Mutating a minibinder against an HTH Mu-type domain protein

The target was an HTH Mu-type domain-containing protein from Gammaproteobacteria, possibly a single domain of it. Its site combined a loop rich in proline and glycine with a helix bearing hydrophobic and acidic side chains, and the loop following that helix.

Target sequence: MKIRKEWFLAKELIHIPGFPTTSQGVNKRARLENWKKRAVAVPGARGRSFEYHIDNFPSEIQVILNESKILSIEQALTHNEHEWLTLFRALSDNEQTALLHTLRRKGIDWLLDTAK

Starting 72-residue minibinder: SFRFTEEEADNPRERLAANARFVLRQPSTARAYRAYARLFEEAARRAPGPPSREMRRLLRQLRRKAREVAAQ

The two are predicted to dock like this:
């Protein structure tokens, strides 16, 4: 019998559709909505991290968190999403910064127009 | 009710549709597909105006996927 997972790090939630896509965004939303949480020490992490209890979420999300394979980082990504991240991670730090800066200024539609 | 981050985007209908397409590609249980279909339907109702043809089609696909997985 598998034990149902009840506590989630912010980085485990960023792969779930409907949640913020960064740990900082998840933590901010948790503060704003007063989520039930516990402090944990994560090896290699600076300072304390929080885990959030599954009871904070609607029953539909609870089902998804325990019965979907989305939580596997590699299985949470489509093939195209995985390819995109692979290409992005292959860029140098300077190239990544420049790309993100341009996208923030001009929006994703600029990039899509260029790809025509 | 749970608010999808996608509902807060500049183009929430397109973001909700993209999210539904992503979920349809993930291996899941029948319960998980049904759970997401309920959330997607609720979010689609909150979007401005009546659901688009694509949004209705995606909801049907989520429900069909749930039935297909349940039959396996």
């Amino acid at each position: 019998m598998k034990i149902r997972k009840e506590w989630f790090l912010a980085k485990e939630l960023i792969h779930i559709p409907g949640f913020p896509t960064t740990s900082q965004g998840v933590n901010k939303r948790a503060r704003l909505e007063n989520w039930k949480k516990r402090a944990v020490a994560v090896p290699g992490a600076r300072g304390r991290s929080f885990e959030y209890h599954i009871d904070n979420f609607p029953s539909e999300i609870q089902v998804i968190l325990n019965e979907s394979k989305i939580l596997s980082i590699e299985q949470a990504l489509t093939h195209n999403e995985h390819e995109w991240l692979t290409l992005f991670r292959a860029l140098s730090d300077n190239e990544q910064t420049a790309l993100l800066h341009t996208l923030r200024r001009k929006g994703i539609d600029w990039l899509l127009d260029t790809a025509k | 009710s749970f608010r999808f981050t996608e509902e807060e985007a500049d183009n929430p209908r397109e973001r909700l549709a993209a999210n539904a397409r992503f979920v349809l590609r993930q291996p899941s249980t029948a319960r998980a597909y049904r759970a997401y279909a309920r959330l997607f339907e609720e979010a689609a109702r909150r979007a401005p105006g009546p659901p688009s043809r694509e949004m209705r089609r995606l909801l049907r696909q989520l429900r069909r996927k749930a039935r297909e997985v349940a039959a396996q």

All structures and binding effects here were computed, and would need experiments to confirm them. Each mutant was made from, and compared with, the best binder so far, called the parent.

After Arg31Asp/Ala32Ile, the predicted affinity was much lower. In the binder's second helix, Arg31 had formed a salt bridge with target Glu67, and Ala32 had rested against the same glutamate. The mutant could not be placed reliably, perhaps because aspartate repelled that acid or isoleucine crowded it.

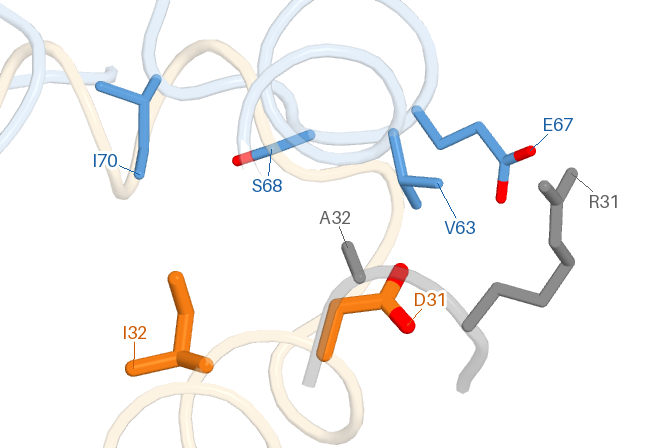
Arg31Asp/Ala32Ile near target Val63 and Glu67, with old side chains gray, new ones orange and target residues blue. Only one of the repeated predictions is pictured each time, with dashes for its possible hydrogen bonds; the text follows the consensus of the predictions, so the two can differ.

With Thr29His/Arg31Lys, binding was expected to be poorer. Binder loop residue Thr29 had hydrogen-bonded to target Glu67, the partner of binder Arg31. No dependable pose emerged, so keeping a positive charge was apparently not enough when both residues changed.

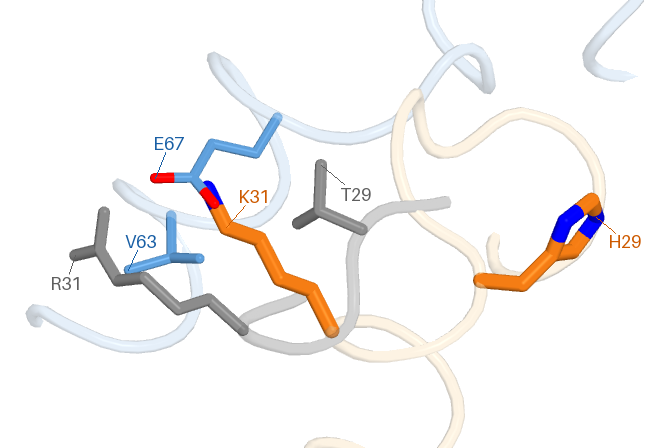
Thr29His/Arg31Lys beside target Val63 and Glu67.

Phe22Ile/Ala47Leu was flagged in the predictions as probably tighter, and became the parent. Neither old residue had made steady target contact, and Ile22, in the binder's first helix, only grazed target Ile70. The benefit may have been indirect: the binder shifted, bringing its Asn19 and Tyr36 to target His15 and its Leu39 to target Ile64.

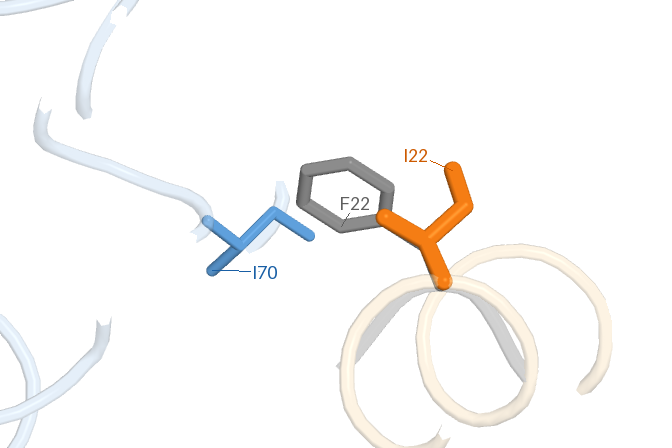
Phe22Ile beside target Ile70.

Glu6Phe/Arg25Ser amounted to a predicted downgrade. Binder loop position 6 traded a hydrogen bond to the backbone of target Gly18 for packing against target Pro17 and Gly18. Binder position 25 made no steady contact either way. The pose moved and contacts with target His15 and Ser68 were lost, but neither mutation could be blamed alone.

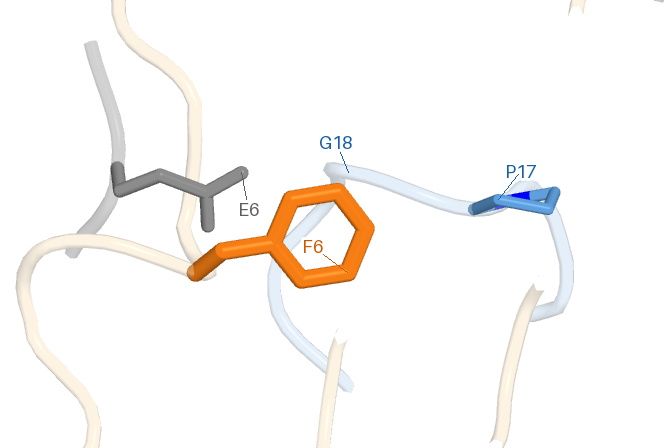
Glu6Phe beside target Pro17 and Gly18.

In the model, Arg31His/Leu39Gln appeared to leave the binder far worse at binding, with no trustworthy pose. Leu39, in its second helix, had nestled against target Pro17, Ile61 and Ile64. Polar glutamine probably suited that patch poorly, while mostly neutral histidine was unlikely to preserve the salt bridge to target Glu67.

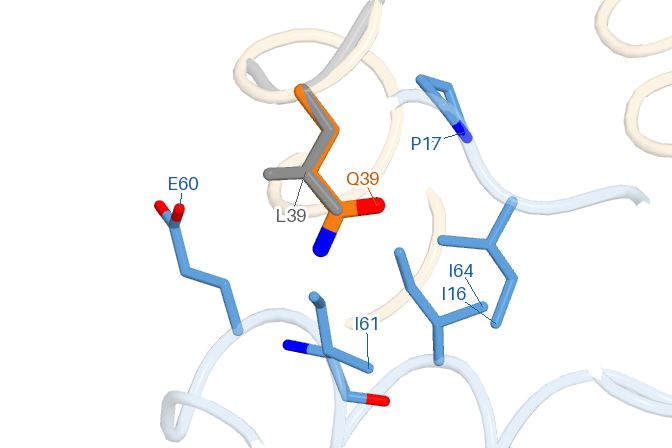
Leu39Gln among target Pro17, Ile61 and Ile64.

After Leu16Phe/Ile22Arg, the computed affinity was lower. In the binder's first helix, position 16 lost its contact with target Pro17, and Arg22 landed near target Arg89, where like charges may have repelled.

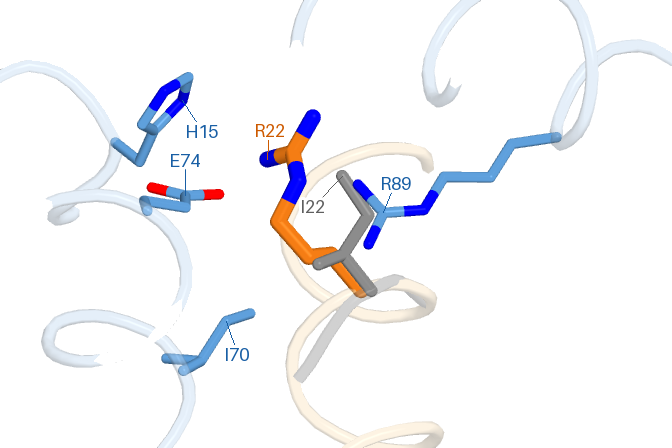
Ile22Arg with target Ile70, Glu74 and Arg89.

With Phe4Trp/Arg38Ala, binding was expected to be much poorer. Tryptophan in the binder's opening loop kept contact with target Gly18 and added Pro17, but alanine in its second helix gave up a salt bridge to target Glu60. That lost charge pair was a plausible cause, though it was not tested separately.

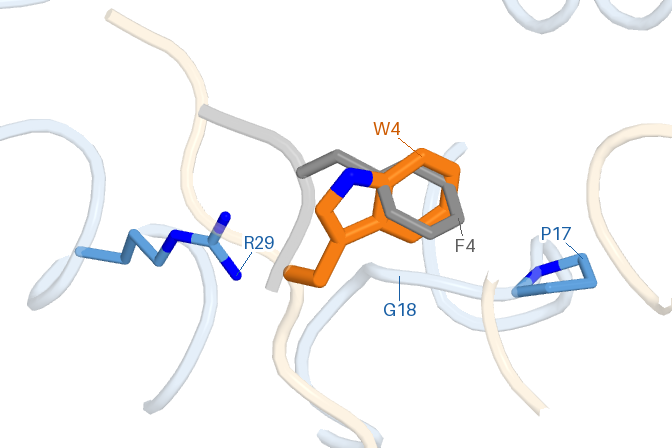
Phe4Trp with target Pro17, Gly18 and Arg29.

Asn19Gln/Tyr36Phe was modelled as probably looser than the parent. Both original residues had hydrogen-bonded to target His15. Binder Gln19 bonded instead to the backbone of target Ile16. Binder Phe36 still lay against target Pro17 and Ile64, but lacked the hydroxyl needed for the old bond.

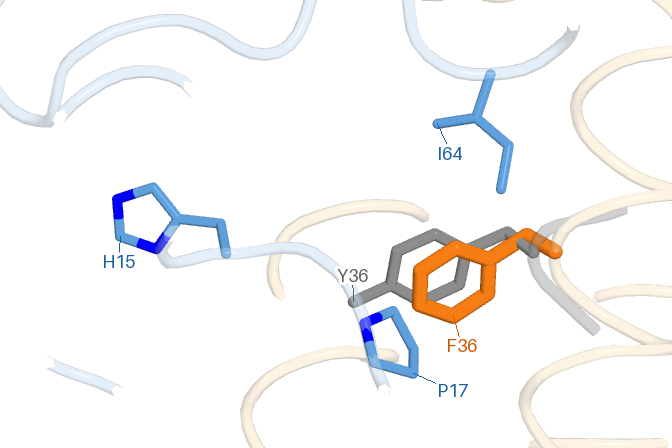
Tyr36Phe with target His15, Pro17 and Ile64.

Ala32Val/Tyr36Ile was a large predicted downgrade and gave no reliable pose. Valine may have been too bulky beside target Glu67, while isoleucine removed the ring lying against target Pro17 and Ile64. Two beta-branched residues could also have strained the binder's second helix.

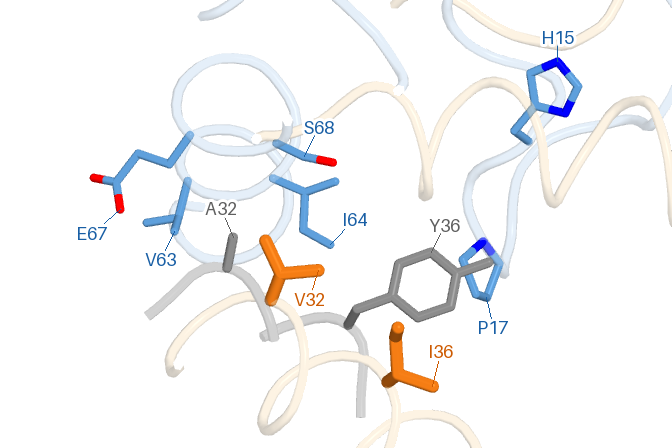
Ala32Val/Tyr36Ile near target Pro17, Ile64 and Glu67.

In the model, Phe2Glu/Tyr36Phe left the binder far worse at binding, and its placement uncertain. Binder loop residue Phe2 had sat among target Phe19, Trp35, Phe57, Pro58 and Ile61. A charge was probably costly in that hydrophobic cluster, although the tyrosine hydroxyl was again missing too.

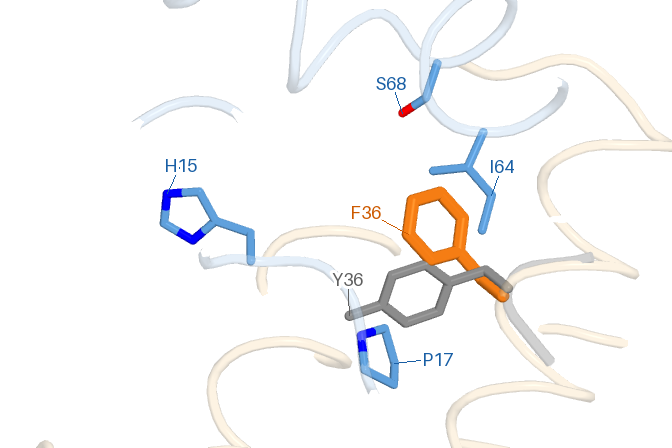
Tyr36Phe near target His15, Pro17, Ile64 and Ser68.

After Phe2Arg/Ser28Val, the predicted affinity was much lower, again without a settled pose. The hydrophobic cluster seemed no more welcoming to a positive charge. Valine also removed the hydroxyl of binder loop residue Ser28, which had hydrogen-bonded to target Ser68.

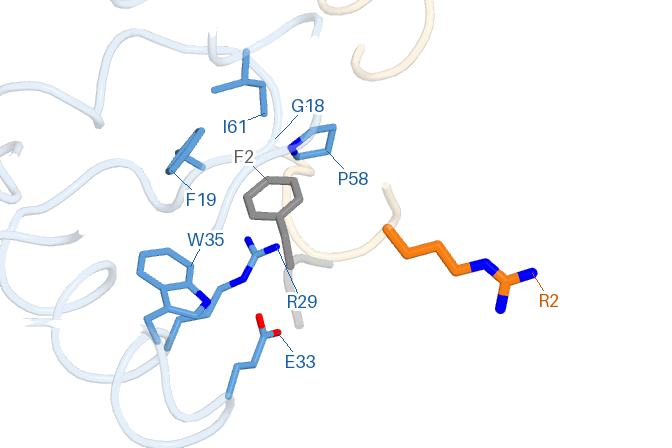
Phe2Arg among target Phe19, Trp35, Pro58 and Ile61.

With Glu6Phe/Asn19Gln, binding was expected to be better, and this mutant became the parent. Both positions exchanged hydrogen bonds for packing, binder Phe6 against target Gly18 and binder Gln19 against target Pro17. Binder Gln26 also gained hydrogen bonds to target Ser68 and the Leu71 backbone. Each mutation had appeared in a rejected mutant, suggesting that their earlier partners were responsible or that these two worked best together.

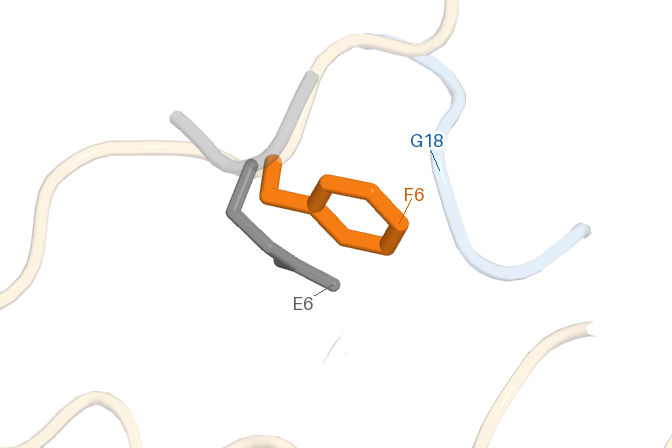
Glu6Phe beside target Gly18.

Arg3His/Gln26Met, in two binder loops, was flagged by the computation as probably looser. Binder His3 kept the backbone hydrogen bonds to target Arg29 and Glu33. Binder Met26 still touched target Ile70 and Leu71 but lost the bonds to target Ser68 and Leu71, hinting that the glutamine amide mattered.

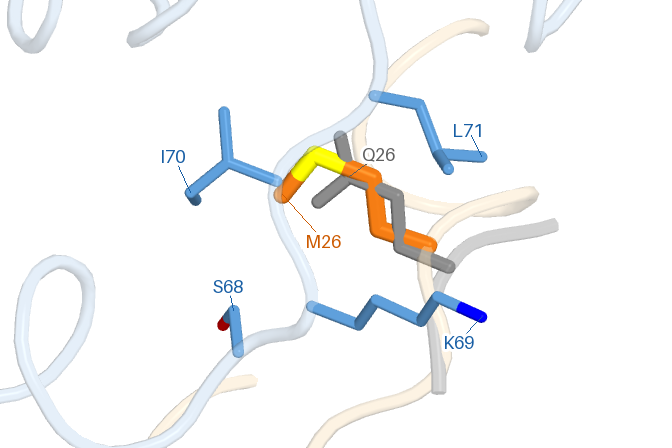
Gln26Met beside target Ser68, Lys69, Ile70 and Leu71.

Ala44Leu/Leu62Ile counted as a predicted upgrade and was carried forward. These positions, in the binder's second and third helices, had no lasting target contact before or after. Binder Ile22 reached target Ile73, while hydrogen bonds to target Ser68 disappeared. The contacts did not explain the gain.

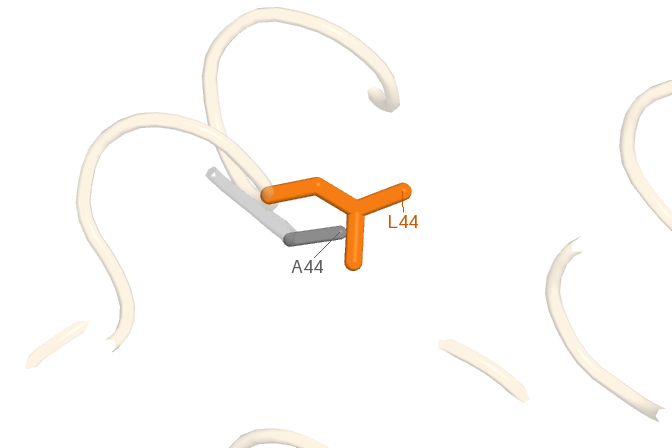
Ala44Leu, with no target residue close enough to draw.

In the model, Phe6Glu/Thr29Ser appeared to leave the binder worse at binding. Serine kept threonine's interactions with target Glu67, whereas glutamate lost the ring's packing against target Pro17 and Gly18. Neighbouring binder residues lost contacts too, making the change at position 6 the likelier cause.

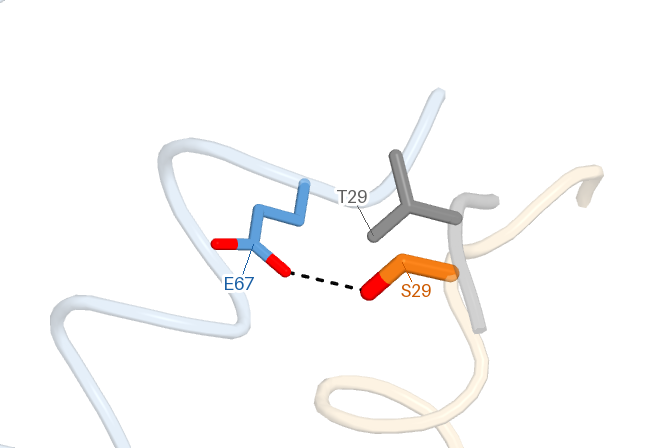
Thr29Ser beside target Glu67.

After Ile22Arg/Pro27Glu, the computed affinity was lower. Binder Arg22 gave up target Ile73 but hydrogen-bonded to the target's Leu71 backbone, and binder Glu27 added a salt bridge to target Lys69. These gains may have been outweighed by the loss of proline's loop rigidity, or by binder Phe4 leaving target Pro58 and Ile61.

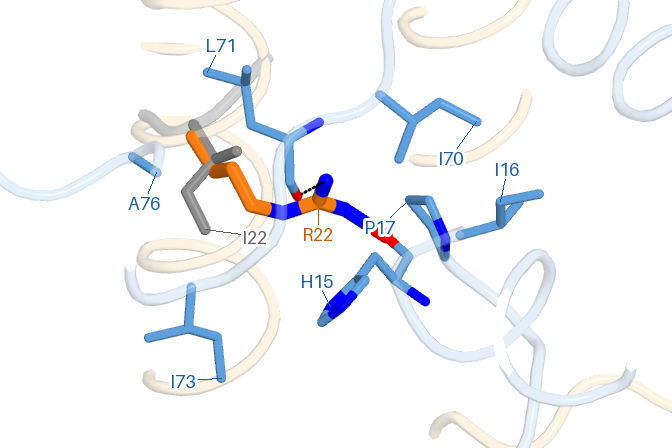
Ile22Arg with target His15, Leu71, Ile73 and Ala76.

With Glu8Ile/Ala32Met, binding was expected to be much poorer. Binder loop position 8 lost its salt bridge to target Arg29, and methionine reached past target Glu67 to Ser68. The binder shifted, possibly to fit that bulk, and its Phe2 lost contact with target Phe19, Trp35 and Phe57.

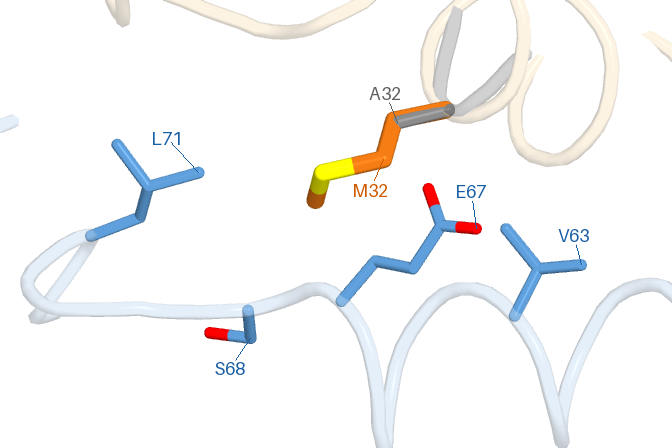
Ala32Met with target Val63, Glu67, Ser68 and Leu71.

Phe2Ile/Phe4Glu was modelled as probably looser than the parent. The two rings had covered the target's hydrophobic surface around Pro58, and neither replacement held a steady contact. The pose changed, and binder Arg3 and Thr5 lost backbone hydrogen bonds, suggesting that the rings had anchored the whole loop.

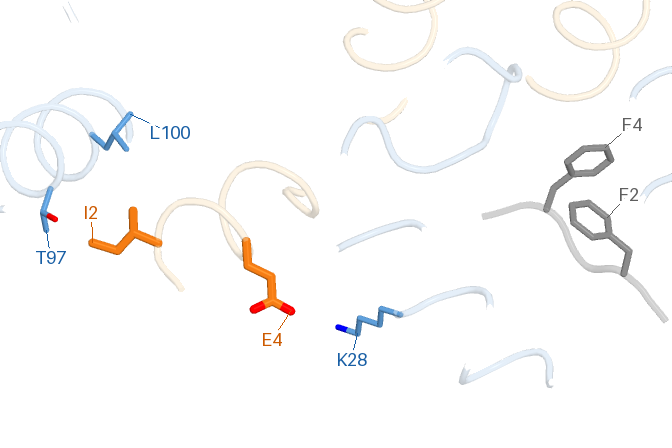
Phe2Ile/Phe4Glu with target Lys28, Thr97 and Leu100.

The best design carried Glu6Phe/Asn19Gln/Phe22Ile/Ala44Leu/Ala47Leu/Leu62Ile. It was predicted to bind far better than the starting design, with a confidently modelled interface.

Final sequence: SFRFTFEEADNPRERLAAQARIVLRQPSTARAYRAYARLFEEALRRLPGPPSREMRRLLRQIRRKAREVAAQ

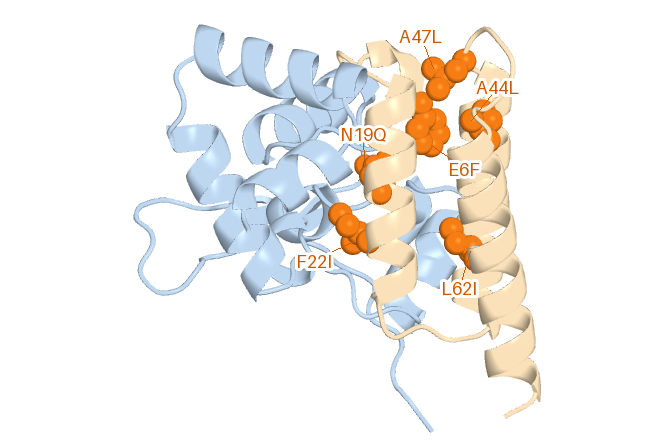
The final complex, with the target pale blue, the binder pale orange and side chains that differ from the start as orange spheres.

The predictions favored a binder with an aromatic opening loop: Phe2 in the target's cluster of Phe19, Trp35, Phe57 and Pro58, with Phe4 and Phe6 beside target Gly18. In the binder's second helix, they favored Arg31 and Arg38 paired with target Glu67 and Glu60, a small residue at position 32, and Tyr36 and Leu39 against the hydrophobic patch around target Pro17. Binder Glu8, Gln26 and Thr29 supplied polar contacts, while Gln19 and Ile22 added packing.

Because mutations came in pairs, these preferences remained inferences. The predictions argued against charges at binder positions 2 and 4, arginine at 22, bulk at 32, a polar residue at 39, and removing the salt bridges to target Arg29, Glu60 or Glu67.